Scientist: The target is an archaeal Roadblock/LC7 domain-containing protein, possibly just one domain of it. The site lies mostly on strands, mixing hydrophobic and charged side chains.

Target: MKFTTARLCGGKALMAISSDELSIDTEAAARYMESQGCAVTQADDMMAVFQWNGMEVTLYRQGKVMFFPLEDKALCIRYATEMLESLEHALP

Starting nanobody, numbered sequentially along the chain: EVQLVESGGGLVQPGRSLTLSCAASGFTISDALMGWYRQAPGKQRELVAAIVDDFTMYADSVKGRFTISRDNAKNSIYLQMNSLRPEDTALYYCAALIHGESRFYWGQGTQVTVSS

Colleague: Every structure and binding outcome here is computed, not measured.

Scientist: The binder's Leu97, in CDR3, rests against target Val49 and Glu56. What does L97R do?

Colleague: It is predicted to diminish binding sharply. No reliable pose emerges, so I can only infer that a long, charged side chain fits poorly beside Val49.

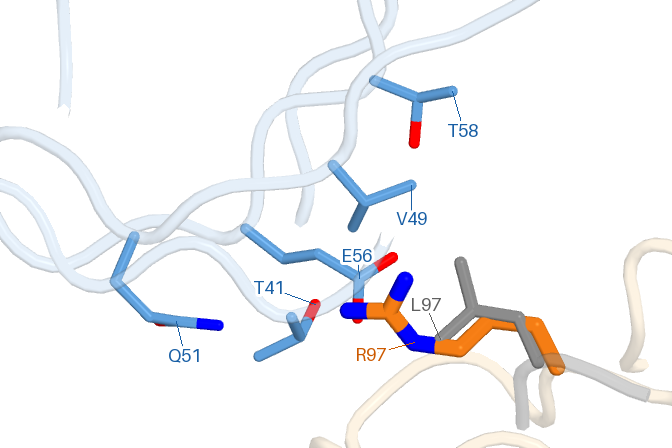
L97R near target Val49 and Glu56, with the old side chain gray, the new one orange and target residues blue. These views use one predicted model apiece and draw its polar contacts as dashes; only those that persist from model to model count as bonds in the text.

Scientist: And A59G in CDR2, where alanine grazes target Met46?

Colleague: It is predicted to be harmless, but isn't kept. Glycine grazes Met46 too, so the methyl probably contributes little.

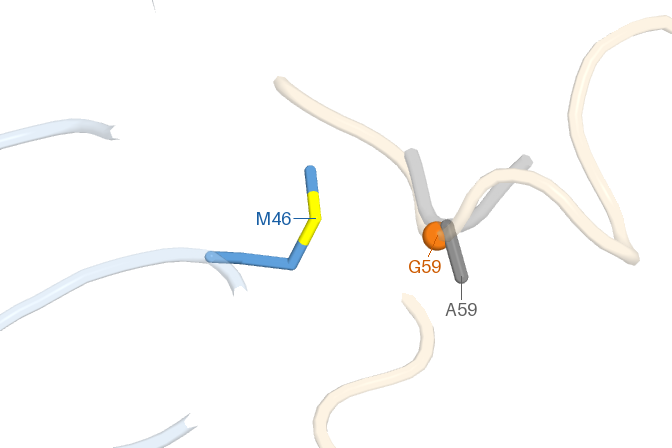
A59G beside target Met46.

Scientist: Ser30 in CDR1 has no steady target contact. What about S30P?

Colleague: It performs about like the start in silico and isn't kept. Proline only brushes target Cys9, suggesting a peripheral position.

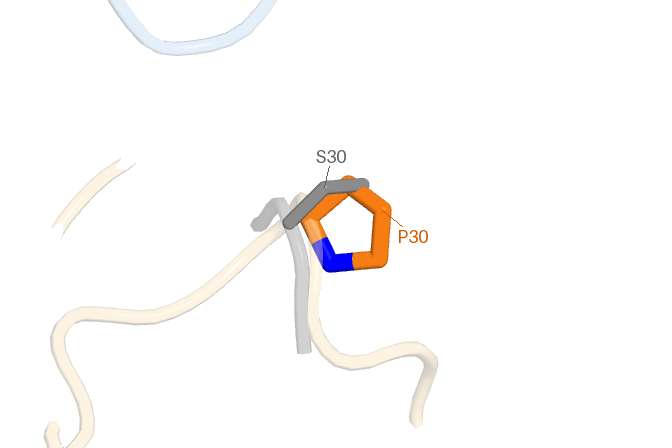
S30P, with no target residue close enough to draw.

Scientist: Leu33 in CDR1 lies against target Met47 and Tyr60. How does L33R fare?

Colleague: It underperforms in silico. Arginine forms a salt bridge with target Glu56, hydrogen-bonds to Thr58 and touches Met66, but binder His99 loses its bond to Glu56. The new contacts apparently don't repay those displaced.

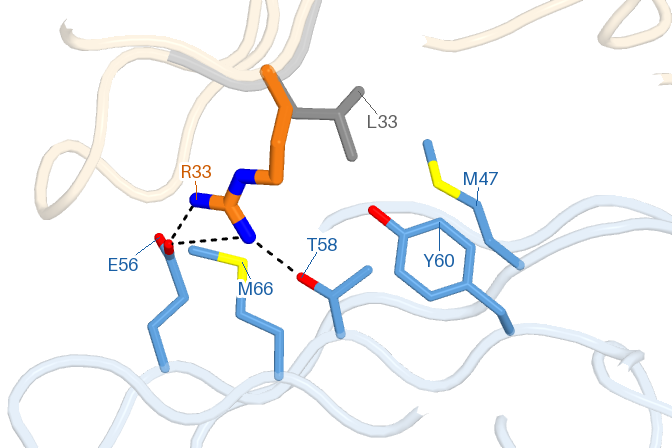
L33R among target Met47, Glu56, Thr58, Tyr60 and Met66.

Scientist: What about L97Y with R103Y? Binder Leu97 meets target Val49 and Glu56, while Arg103 skims target Thr41.

Colleague: The pair is predicted to be very harmful. Tyr97 keeps leucine's partners, adding Thr41 and a hydrogen bond to Glu56, while Tyr103 remains peripheral. Binder Leu47 loses target Asp44, and binder Ser102 loses target Gln51. The larger ring at 97 may shift the interface, though neither substitution is isolated.

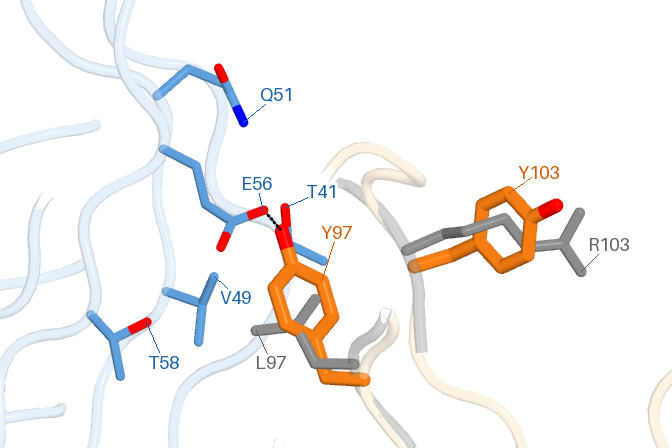
L97Y and R103Y near target Thr41, Val49 and Glu56.

Scientist: Binder Asp53 touches target Leu8 and hydrogen-bonds to Cys9's backbone; binder Gly100 bonds through its backbone to target Glu56. What of D53F with G100V?

Colleague: This variant is predicted to diminish binding. Phe53 retains Leu8 and Val100 meets target Phe68, but both hydrogen bonds vanish. Hydrophobic bulk seems a poor replacement.

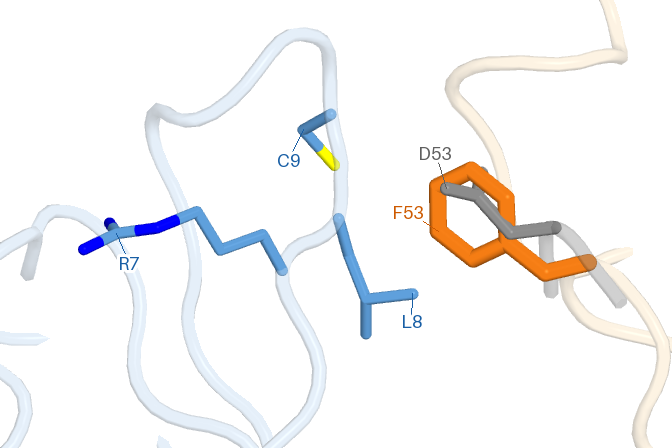
D53F beside target Arg7, Leu8 and Cys9.

Scientist: And S102G with R103S? Binder Ser102 hydrogen-bonds to target Gln51 and, through its backbone, Glu56; Arg103 skims target Thr41.

Colleague: That outperforms the start in silico and becomes the current lead. Both new residues touch the target only lightly, while binder Tyr37 settles against target Asp44. The contacts don't readily explain the gain; perhaps glycine lets CDR3 relax.

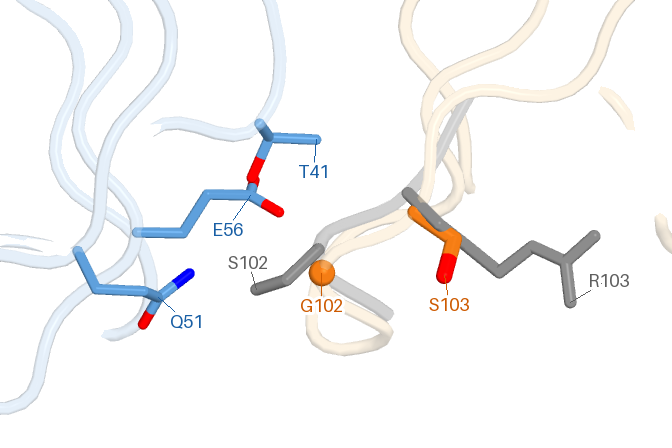
S102G and R103S near target Thr41, Gln51 and Glu56.

Scientist: In this lead, Ala59 grazes target Met46, and Phe104 covers target Gln42 and Met47. How about A59I with F104Q?

Colleague: It underperforms badly in silico. Ile59 presses on Met46 and Gln104 hydrogen-bonds to Gln42, but framework Leu47 loses target Asp44 and Met47. Removing the ring or enlarging position 59 could unsettle that patch.

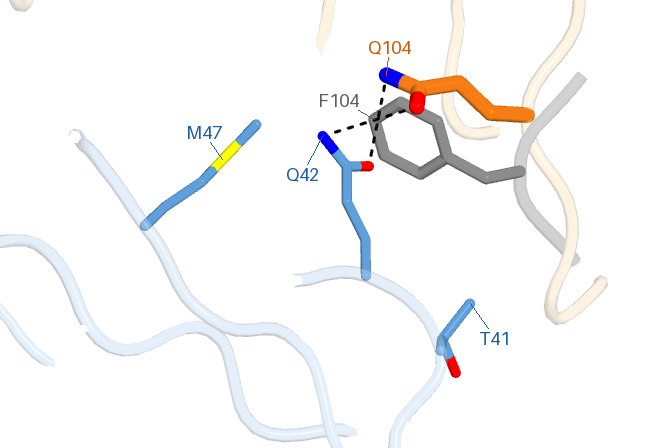
F104Q near target Thr41, Gln42 and Met47.

Scientist: Suppose F104P replaces that ring, alongside G102V, where glycine brushes target Thr41 and Glu56?

Colleague: Together they are predicted to be harmful. Pro104 contacts target Thr41 and Gln42 but not Met47, and Val102 only skims Thr41. Binder Leu33, Leu97 and His99 each lose a contact, suggesting that stiffer residues reposition the loop.

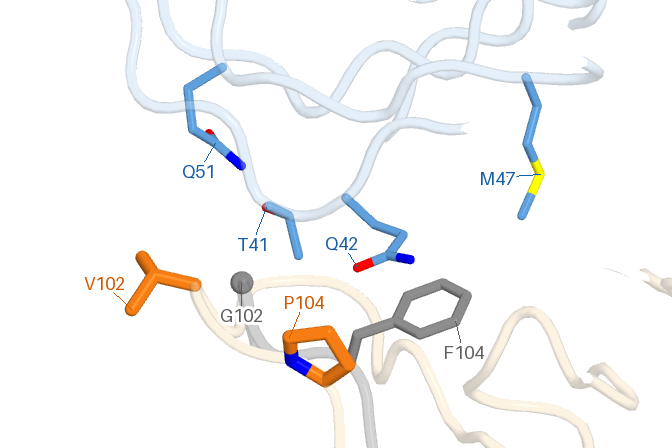
F104P and G102V near target Thr41, Gln42, Met47 and Gln51.

Scientist: Binder Leu33 and Met57 both touch target Tyr60, and Leu33 also meets target Met47. What do L33F and M57V do?

Colleague: They are predicted to be harmless, and the current lead stays. Phe33 keeps Met47 and Val57 keeps Tyr60, so other hydrophobic side chains seem able to cover this patch.

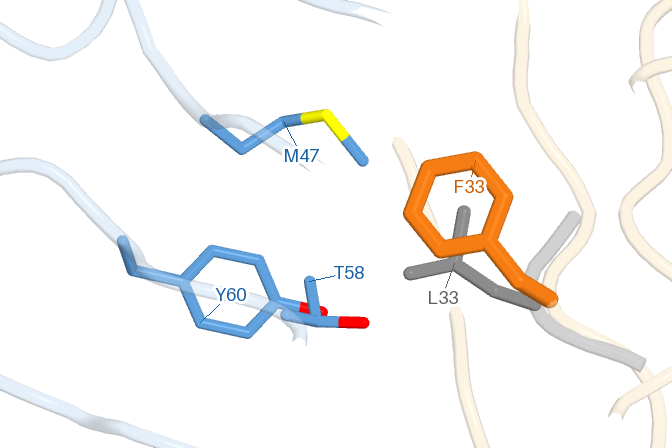
L33F beside target Met47, Thr58 and Tyr60.

Scientist: What about Y58S with G100R? Binder Tyr58 grazes target Met46, and Gly100 has its backbone bond to target Glu56.

Colleague: The variant underperforms in silico. Ser58 still grazes Met46, whereas Arg100 loses the bond and merely brushes target Phe68. That loss is a plausible cause, though Y58S may contribute.

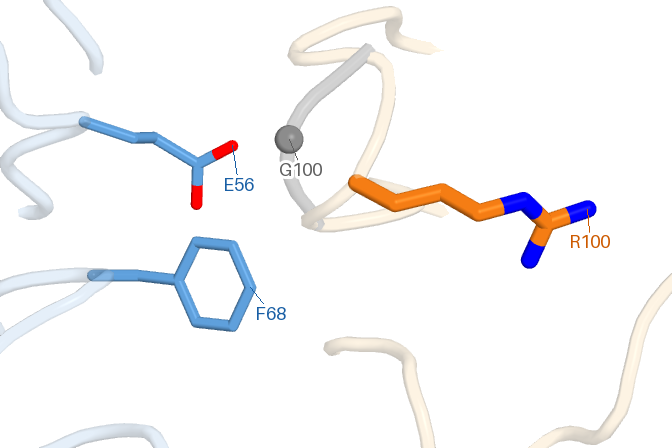
G100R near target Glu56 and Phe68.

Scientist: And M57D alone, where the CDR2 methionine leans on target Tyr60?

Colleague: It is predicted to boost binding and joins the current lead. Asp57 keeps Tyr60, hydrogen-bonds to target Gln62 and forms a salt bridge with target Lys64. A carboxylate likely suits this polar edge by engaging partners that methionine leaves unused.

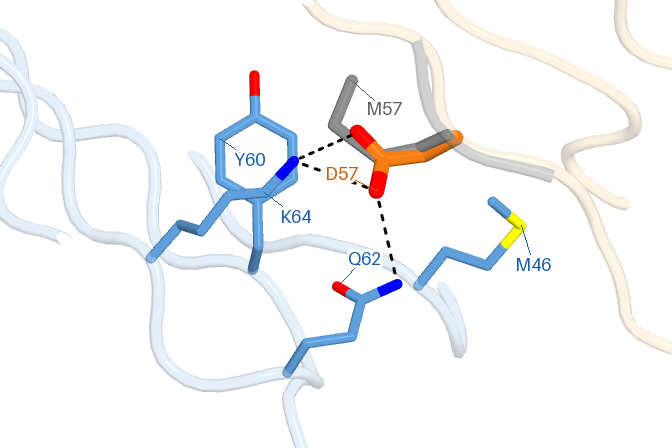
M57D among target Met46, Tyr60, Gln62 and Lys64.

Scientist: Binder Leu33 now rests only on target Met47, and Gly100 still bonds to target Glu56. How does L33E with G100V fare?

Colleague: It is predicted to diminish binding greatly. Glu33 hydrogen-bonds to target Thr58 and Tyr60 but sits near Glu56, while Val100 loses the backbone bond. Repulsion between the carboxylates probably compounds that loss.

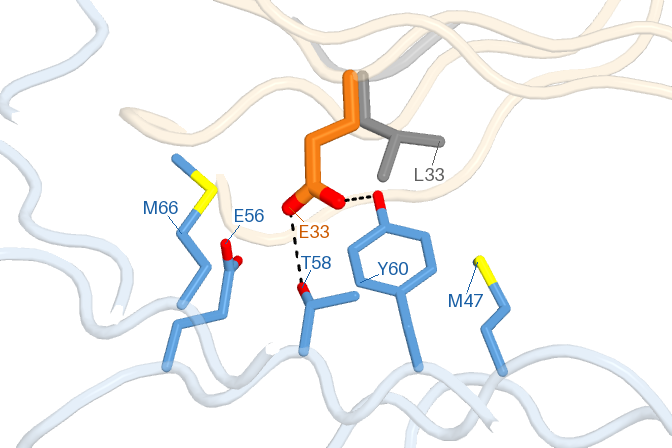
L33E among target Met47, Glu56, Thr58 and Tyr60.

Scientist: In CDR3, Ile98 lightly touches target Glu56, and Ser103 skims target Thr41. What about I98P with S103R?

Colleague: The pair is predicted to be helpful, and both enter the current lead. Their own contacts stay slight, but binder Gly102 gains a backbone bond to Glu56 as His99 loses its bond there. Proline may preorganize the loop, or arginine may suit the acidic surroundings; their effects aren't separated.

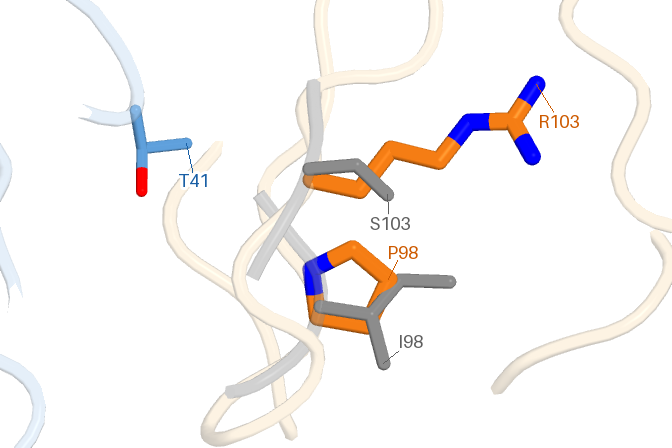
I98P and S103R with target Thr41.

Scientist: Phe55 in CDR2 nestles among target Ala6, Leu8, Met15 and Ile17. What if F55W accompanies G102A, at the glycine now bonded to target Glu56?

Colleague: In silico, that underperforms by a wide margin. Trp55 keeps only Met15 of those partners and moves against target Tyr60 and Lys64, which binder Asp57 loses. Ala102 also lacks the backbone bond. Tryptophan may be too large for the patch, though alanine could share the blame.

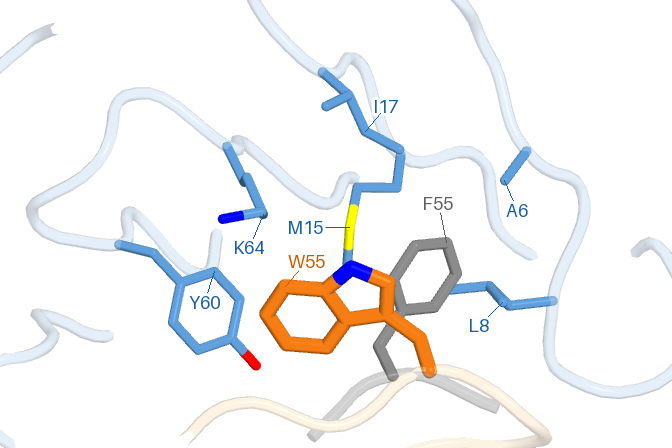
F55W among target Ala6, Leu8, Met15, Ile17, Tyr60 and Lys64.

Scientist: And A59I with G100R, where alanine grazes target Met46 and glycine bonds to target Glu56?

Colleague: This combination is predicted to be very harmful. Ile59 presses on Met46, but Arg100 finds no steady partner, and binder positions 100 and 102 both lose their bonds to Glu56. CDR3 probably loses its fit, although isoleucine may also cost something.

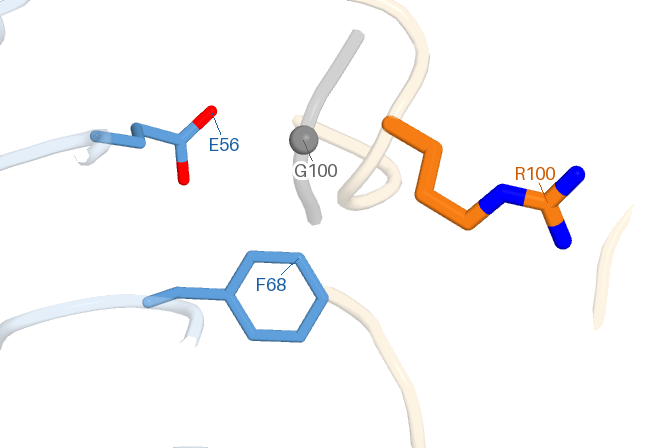
G100R with target Glu56 and Phe68.

Scientist: Which variant ranks best overall?

Colleague: The one carrying M57D, I98P and S102G, with Arg103 restored. It far outperforms the start in silico, with a confidently predicted interface.

Its sequence: EVQLVESGGGLVQPGRSLTLSCAASGFTISDALMGWYRQAPGKQRELVAAIVDDFTDYADSVKGRFTISRDNAKNSIYLQMNSLRPEDTALYYCAALPHGEGRFYWGQGTQVTVSS

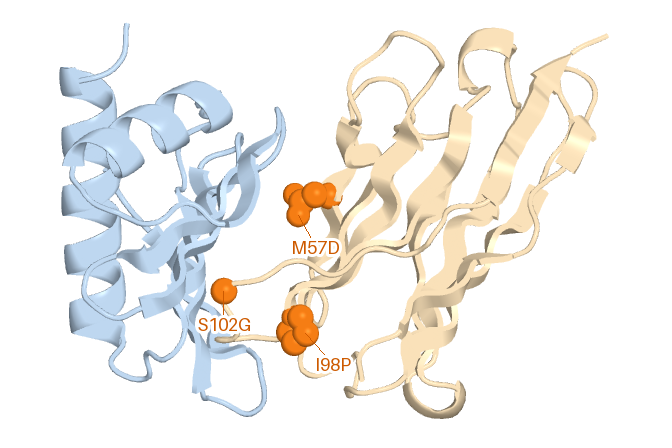
The final complex, target pale blue and binder pale orange, with side chains differing from the start as orange spheres.

Scientist: So what does this target want from a binder?

Colleague: The predictions favor hydrophobic contacts of matching size: Phe55 at target Leu8 and Ile17, Leu33 and Leu47 at target Met47, and Leu97 and Phe104 at target Val49, with His99 against target Met66 and Phe68. Around them, they favor Asp53 at target Cys9's backbone and Asp57 beside target Lys64. In CDR3, they favor glycines at 100 and 102 offering backbone bonds to target Glu56, in a loop containing Pro98.

They disfavor charge at binder position 33 and arginine at 97. On the evidence of paired substitutions only, they also disfavor tyrosine at 97, tryptophan at 55, isoleucine at 59, and replacing Gly100 or Phe104. New contacts tend not to improve predicted binding when they displace well-fitted ones.